# Nanobody edits against sporulation protein Cse60

Target, Cse60 from Nitrosocosmicus: MNMTRVKIYHNQQLSDLEKNINEFLKKEEVRRLIDVKFIANSQNDVENYAALILYEENMNPDKEDPQIYE

Starting nanobody: QVKLEESGGGLVQAGGSLRLSCAASERTSSIAMMAWFRQAPGAEREFVAVIGWYPDLTYYADSVKGRFTISRDNAKVTVYLQMNNLKREDTAVYFCAVSRGHGIDDRGNGIDYWGQGTQVTVSS

Predicted complex (target, then binder):
């Protein structure tokens, strides 16, 4: 059974946020990307960036699956 | 280090409203996100809502979207959960949670501190 999941990243540098998103999307548990919500703001002269990643989880991720059942 | 104090739970009839509060004892820029989770008797803990401490990032579980609103009071370092049109399925212990890290998920990974919980009971 595949479940809809959320992963949320927060960084003060946009490049760090981009890296976190890209690295997360490569994980085997991510079966399908559904949506990414991006938010940026400035508070007290501090830049904040956040991403909410909505994805379909692979409930049987093949991290150690002998790719061939045999 | 960070002490979380939930309040506002109680007994309410279906269709009613409650407002939960969660006050953090420590004001620090290291608190990145605050969230609410809930756990019904005999069930696994489930995600309800999240708000970013500095950015206006909010997200809700599908089961509560449109009925619950997460918000914050910057002066009091307090996060609220306004719960409207309550249903019997909303009966649970509601937990406040905070993260100092840069990533959290709806399973509770990335959460650094949990509150003790406040009971919400929705009667027919």
């Amino acid at each position: 059974m595949n479940m809809t999941r959320v992963k949320i990243y927060h960084n003060q540098q946009l490049s760090d946020l981009e890296k976190n998103i890209n690295e997360f999307l490569k994980k085997e548990e991510v079966r399908r990307l559904i949506d990414v919500k991006f938010i940026a703001n400035s508070q007290n002269d501090v830049e904040n960036y956040a991403a909410l990643i909505l994805y379909e989880e692979n409930m049987n991720p093949d991290k150690e699956d002998p790719q061939i059942y045999e | 280090q960070v002490k979380l104090e939930e309040s506002g739970g109680g007994l309410v009839q279906a269709g009613g409203s409650l407002r939960l509060s969660c006050a953090a004892s420590e004001r620090t820029s290291s608190i990145a996100m605050m969230a609410w989770f809930r756990q019904a008797p005999g069930a696994e803990r489930e995600f309800v809502a999240v708000i970013g401490w500095y950015p206006d990032l909010t997200y809700y579980a599908d089961s509560v979207k449109g009925r619950f609103t997460i918000s914050r009071d910057n002066a009091k370092v307090t996060v609220y959960l306004q719960m409207n049109n309550l249903k019997r399925e909303d009966t649970a212990v509601y937990f406040c949670a905070v993260s100092r890290g840069h990533g959290i998920d709806d399973r509770g990974n990335g959460i650094d501190y949990w509150g003790q919980g406040t009971q919400v009971t929705v009667s027919s």

The site lay mainly on the target's β-strands. The binder's CDR3 ran alongside target residues R5 to H10, forming backbone hydrogen bonds and flanking salt bridges. CDR2 covered a hydrophobic patch made of target V6, I8, I39, A50, L52 and L54, while CDR1 reached target I8 and H10.

Structures and outcomes were computed, not measured, with each mutant judged by how a model rated its predicted interface. Every mutant was compared with its parent, the best design up to that point. Numbering is sequential along each chain, not an antibody scheme, and residues are the binder's unless assigned to the target.

## P55->S/T58->D/D106->S

P55 rested on target N48, and T58 had no stable contact. D106 formed a salt bridge with target R5 and backbone hydrogen bonding with target V6. Predicted binding was greatly reduced, and no reliable pose emerged. Serine cannot pair charges with arginine, a plausible cause, though the edits were not separated.

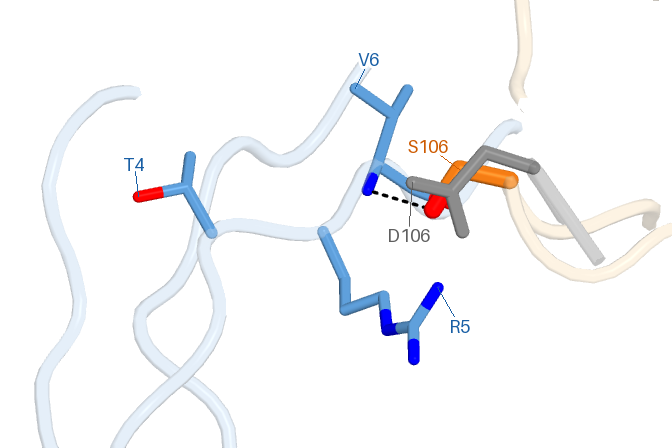
D106->S beside target T4, R5 and V6, with the old side chain gray, the new one orange and target residues blue. Only one of the repeated predictions is pictured each time, with dashes for its possible hydrogen bonds; the text counts only contacts that most of the models share.

## L57->V

L57, in CDR2, lay against target I8, I39 and A50. Predicted affinity decreased, and the binder could not be placed with confidence. In this parent, the shorter valine may have filled the hydrophobic patch less well.

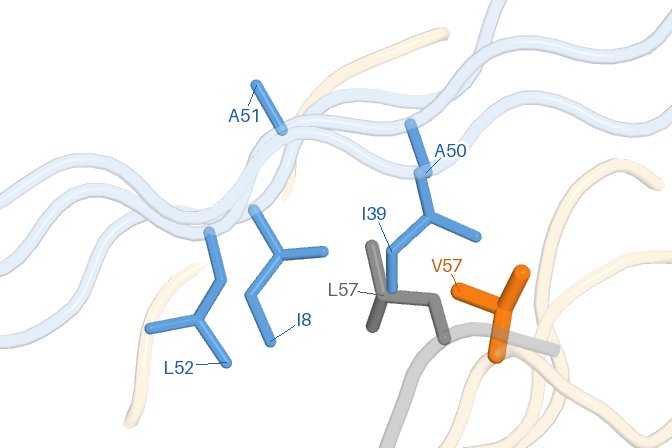
L57->V among target I8, I39, A50 and L52.

## P55->V/Y59->R/D105->E

P55 touched target N48, Y59 covered target V6, L52 and L54, and D105 grazed target V6 and K7. Predicted binding was essentially unchanged. V55 added target I39 and A50, and E105 formed a salt bridge with target K7, albeit near the like charge of target E29. R59 retained only target V6. Gains and losses may have cancelled, and the parent stayed.

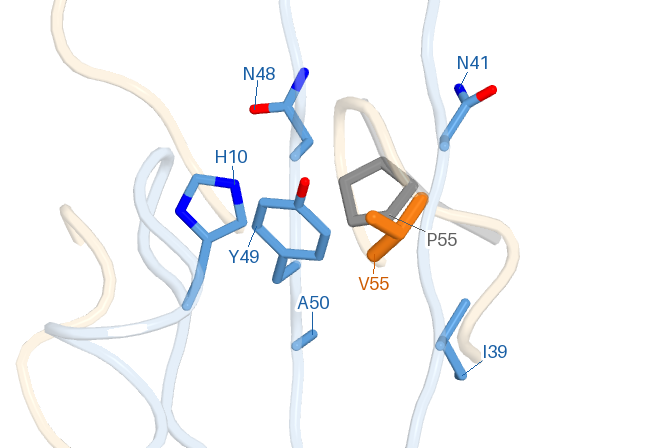
P55->V near target I39, N48 and A50.

## Y59->F/H102->F/D105->Y

Y59 sat on the hydrophobic patch, H102 hydrogen-bonded to the backbone of target H10, and D105 brushed target V6 and K7. The mutant was far inferior by the score and lacked a dependable pose. Both phenylalanines removed hydrogen-bonding groups, and tyrosine added bulk, but no single cause could be identified.

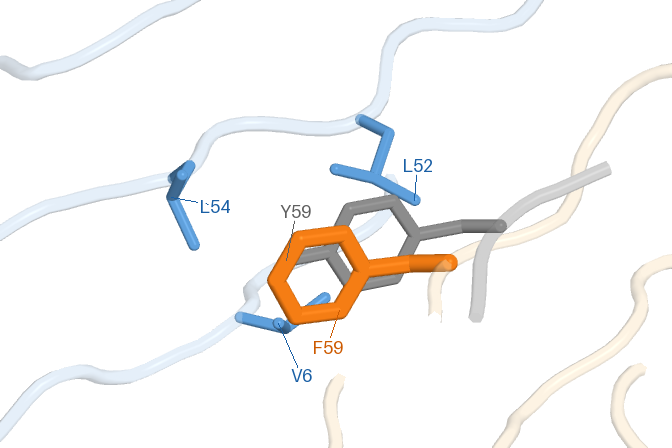
Y59->F against target V6, L52 and L54.

## D56->P/G103->L/D105->F

All three residues made only glancing contacts: D56 with target I39 and N41, G103 with target K7 to Y9, and D105 with target V6 and K7. The modelled interface deteriorated sharply, leaving the pose uncertain. Large side chains may have crowded the paired backbones, or proline may have distorted CDR2.

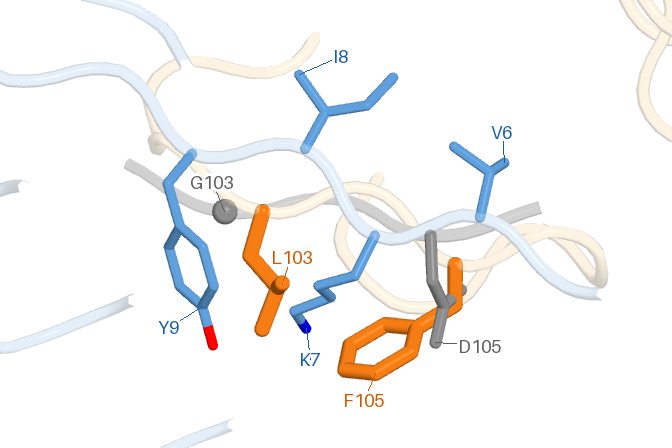
G103->L and D105->F laid onto the parent's pose, beside target V6, K7, I8 and Y9.

## M33->F/P55->T/H102->N

M33 in CDR1 touched target I8 and H10, P55 met target N48, and H102 bonded to target H10. Predicted affinity increased, and this mutant became the parent. F33 added target Y9, and T55 added target I39 and A50, while N102 held no persistent contact. Broader packing probably outweighed the lost hydrogen bonds, though the credit could not be divided.

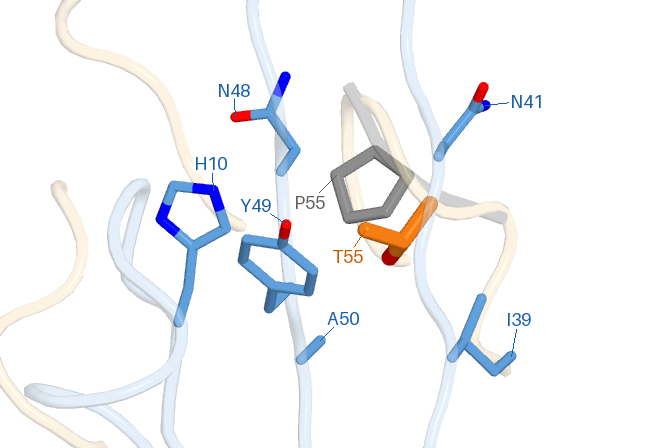
P55->T near target I39, N48 and A50.

## Y54->I/Y59->N/D105->E

Y54 lay on target N48 and made a backbone hydrogen bond to target N41. Y59 covered target V6, L52 and L54, and D105 skimmed target V6 and K7. These edits were predicted to weaken binding greatly, with no credible pose. E105 had been tolerated in an earlier combination, so suspicion fell on the lost tyrosines, particularly the small, polar N59 facing hydrophobic residues.

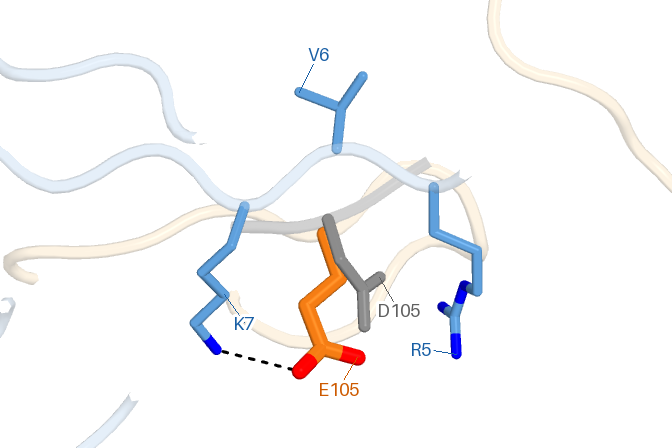
D105->E beside target R5, V6 and K7.

## F33->Y/T58->Q/D106->I

F33 pressed on target I8, Y9 and H10, T58 had no lasting contact, and D106 paired with target R5. Predicted affinity fell steeply, and the pose was unresolved. Isoleucine could not keep the salt bridge, and the added hydroxyl at 33 may have fitted poorly.

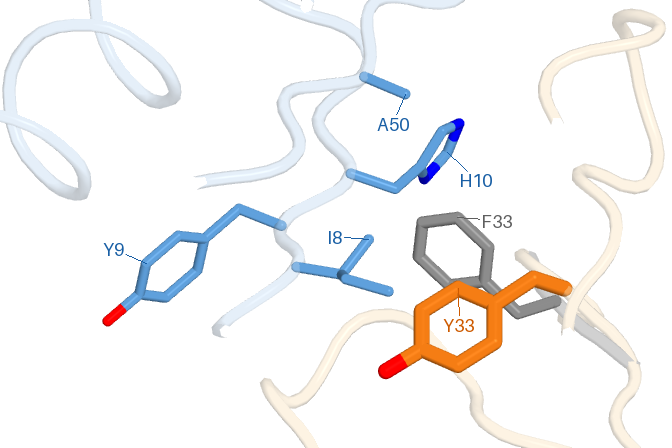
F33->Y laid onto the parent's pose, near target I8, Y9, H10 and A50.

## Y54->P/I104->F/D105->N

Y54 engaged target N41 and N48, I104 met target I8 through both packing and backbone bonding, and D105 lightly touched target V6 and K7. The mutant was much inferior by the score. F104 kept its contacts, but P54 lost the bond to target N41 while touching target Q43 and N48. R107 also lost its salt bridge with target E29. These lost polar contacts may explain part of the drop.

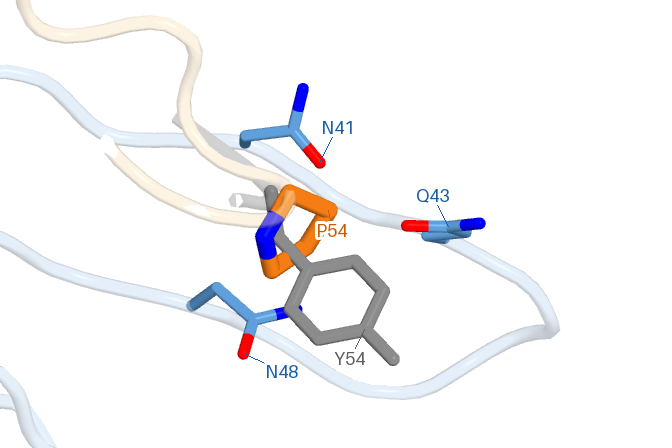
Y54->P near target N41, Q43 and N48.

## T28->I/Y54->S/T55->P

T28 stood clear of the target, Y54 engaged target N41 and N48, and T55 touched target I39, N48 and A50. Predicted binding was reduced. Neither I28 nor P55 made a stable contact, and S54 only grazed target I39. W53 moved against target H10, I39 and N41, suggesting a CDR2 rearrangement that did not repay the losses.

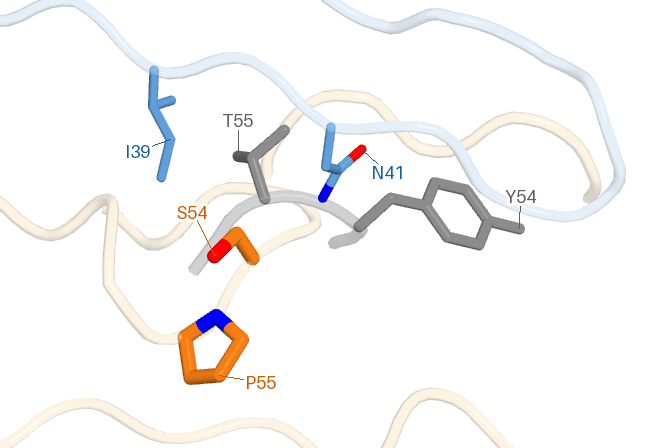
T55->P and Y54->S near target I39 and N41, with the parent laid onto the new pose.

## S30->R/L57->V/S99->V

S30 in CDR1 and S99 in CDR3 had no regular target contact, while L57 now lay on target I39, A50, A51 and L52. The modelled interface improved, and all three edits were carried forward. V57 kept those contacts except target A51, and R30 and V99 gained none, so contacts did not explain the result. Since L57->V alone had lowered predicted affinity in the starting design, its companions or the changed parent probably mattered.

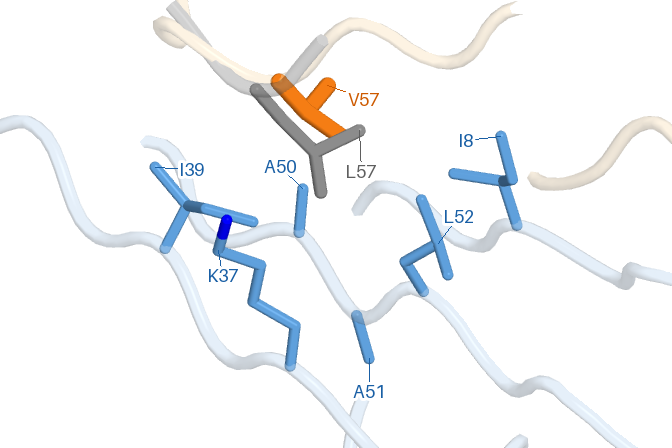
L57->V among target I39, A50, A51 and L52.

## Y59->A

Y59 spread its ring over target V6, L52 and L54. Predicted binding was drastically reduced, and no trustworthy pose remained. This single edit showed that the side chain mattered, probably because a methyl group cannot cover the patch. Even the arginine tolerated earlier, in combination, offered a long aliphatic stem.

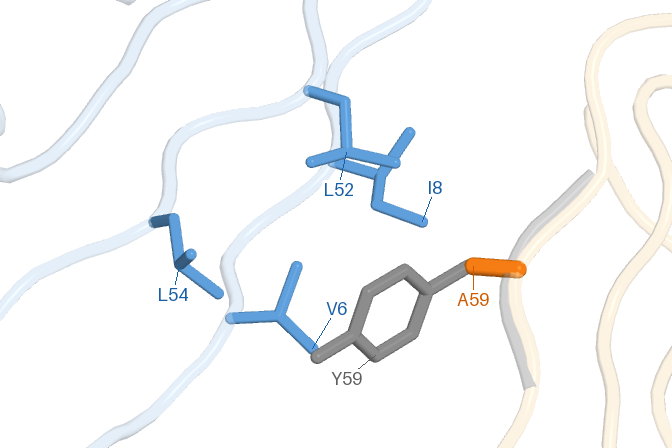
Y59->A laid onto the parent's pose, facing target V6, I8, L52 and L54.

## Y54->L/T55->V/I104->L

Y54 engaged target N41 and N48, T55 rested on target N48, Y49 and A50, and I104 paired its backbone with target I8. The mutant was inferior by the score. Yet the old contacts survived, V55 added target I39, and both L104 and V50 packed against target I8. The contacts offered no explanation for the decline.

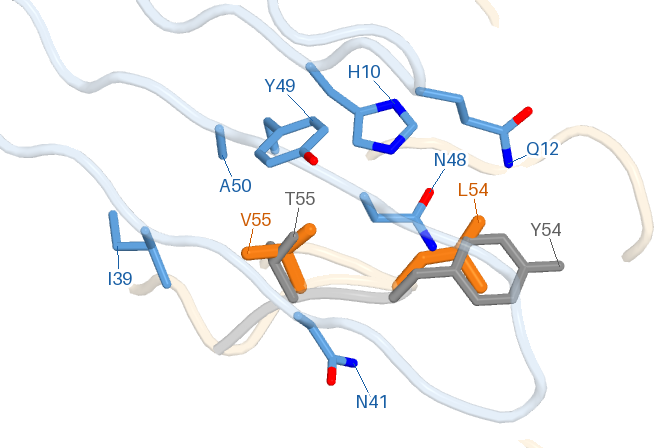
T55->V and Y54->L near target I39, N41, N48, Y49 and A50.

## Y54->S/R107->N/N109->D

Y54 contacted target N41 and N48, and N109 had no consistent partner. R107 formed a salt bridge with target E57 while lying against the similarly charged target R5. Predicted affinity decreased markedly, with no convincing pose. Losing the bridge and adding a negative charge nearby may have been costly, although the Y54 ring was removed too.

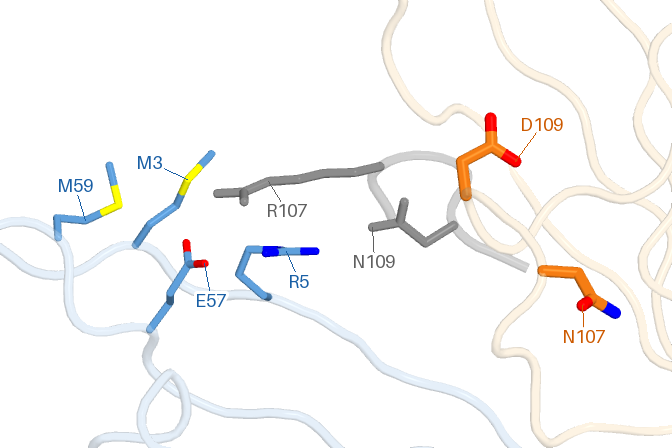
R107->N and N109->D laid onto the parent's pose, near target M3, R5, E57 and M59.

## I104->K

I104 shared backbone hydrogen bonding with target I8. The edit was predicted to weaken binding severely, and the model found no firm placement. Lysine can make the same backbone bonds, so its side chain was the likely problem, putting a charge beside a hydrophobic residue and giving up isoleucine's preference for strands.

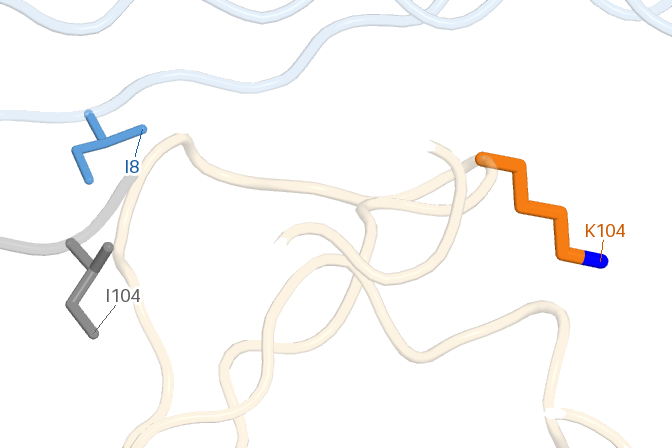
I104->K laid onto the parent's pose, next to target I8.

## A32->T

A32, in CDR1, touched target H10. Predicted binding was improved, making this mutant the parent. T32 touched the same histidine and gained no new partner. Its larger side chain may have fitted more snugly or steadied the loop.

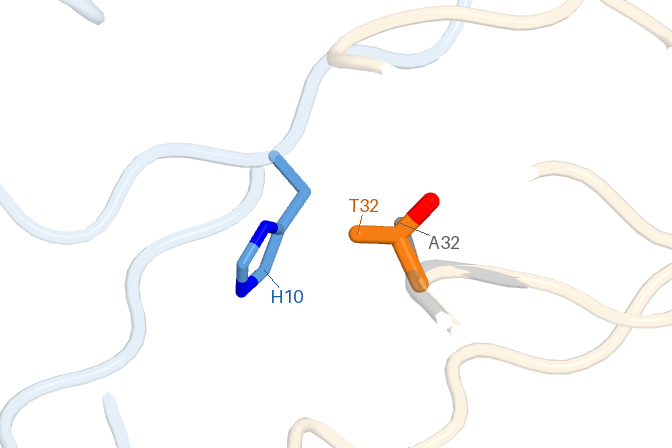
A32->T against target H10.

## Y54->A/I104->T/D105->I

Y54 engaged target N41 and N48, I104 bonded to the backbone of target I8, and D105 now rested on target K7. The modelled interface deteriorated badly and had no settled pose. The edits removed a ring, made position 104 more polar and took an acid away from a lysine, and any of these could have contributed.

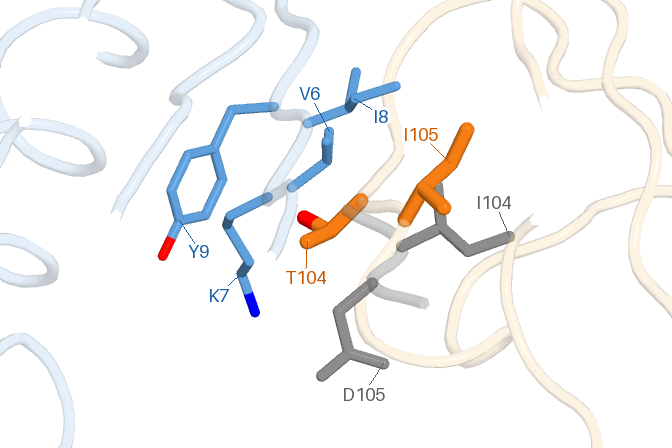
I104->T and D105->I beside target V6, K7, I8 and Y9.

## T28->A/Y54->S/T55->I

T28 made no steady contact, Y54 engaged target N41 and N48, and T55 lay on target N48, Y49 and A50. Predicted affinity was about the same, so the parent was retained. S54 kept the backbone bond to target N41, and I55 added target I39 and A40, while T32, F33 and V57 each lost a contact. The larger residue at 55 may have offset the missing ring at 54.

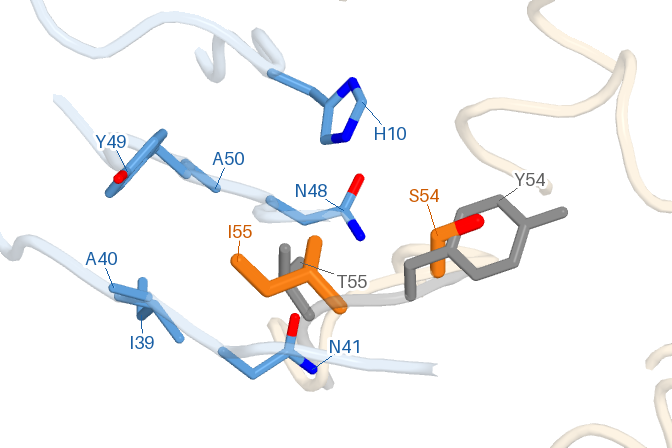
T55->I and Y54->S near target I39, A40, N41, N48, Y49 and A50.

## I104->L

I104 was paired with the backbone of target I8. Predicted affinity decreased. L104 kept that pairing, and both it and V50 gained packing against target I8, so lost contacts were not the cause. The β-branched isoleucine may have held CDR3 in a strand shape better than leucine did.

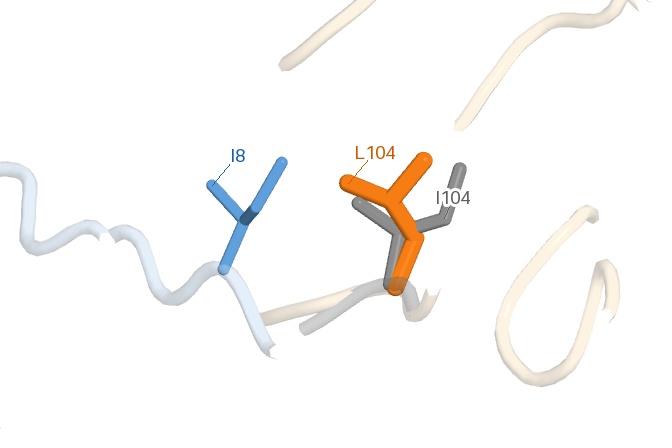
I104->L next to target I8.

## Overall best design and what the target favored

The best design was the A32->T mutant, which carried S30->R/A32->T/M33->F/P55->T/L57->V/S99->V/H102->N. It was far superior to the start by the score, and its interface was predicted with confidence.

Final sequence: QVKLEESGGGLVQAGGSLRLSCAASERTSRITFMAWFRQAPGAEREFVAVIGWYTDVTYYADSVKGRFTISRDNAKVTVYLQMNNLKREDTAVYFCAVVRGNGIDDRGNGIDYWGQGTQVTVSS

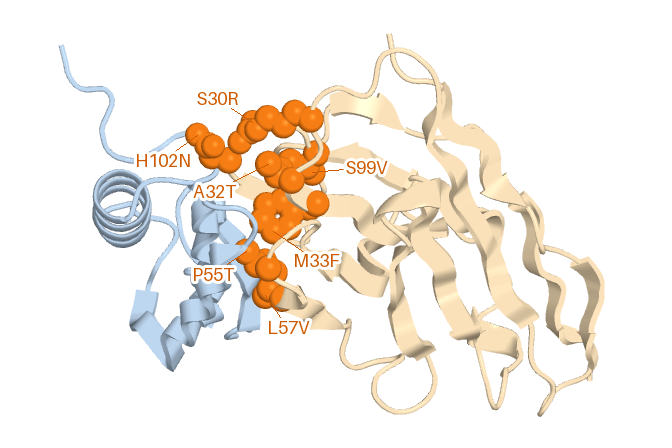
The final complex, with the target pale blue, the binder pale orange and side chains that differ from the start as orange spheres.

The predictions favored a CDR3 that paired with the target's strand, with N102, I104 and D106 bonding to the backbones of target H10, I8 and V6. Position 104 did best as isoleucine, since lysine and even leucine lowered predicted affinity on their own. The favored charges were an acid at 106 for target R5 and arginine at 107 for target E29 and E57, though both were edited only in combinations.

In CDR2, the predictions favored a large side chain at 59, best tyrosine, over target V6, L52 and L54, and an aliphatic residue at 57 over target I39 and A50. Threonine or another β-branched residue suited 55. Position 54 retained its backbone bond to target N41 in the best design, but its ring was dispensable in one combination. In CDR1, T32 fitted against target H10, with F33 covering target I8 to H10.

The changes to avoid, by these predictions, were a tiny residue at 59, a positive charge at 104, and combinations that removed the salt bridges or put bulky hydrophobic residues at 103 and 105. Extra contacts alone did not ensure better predicted binding.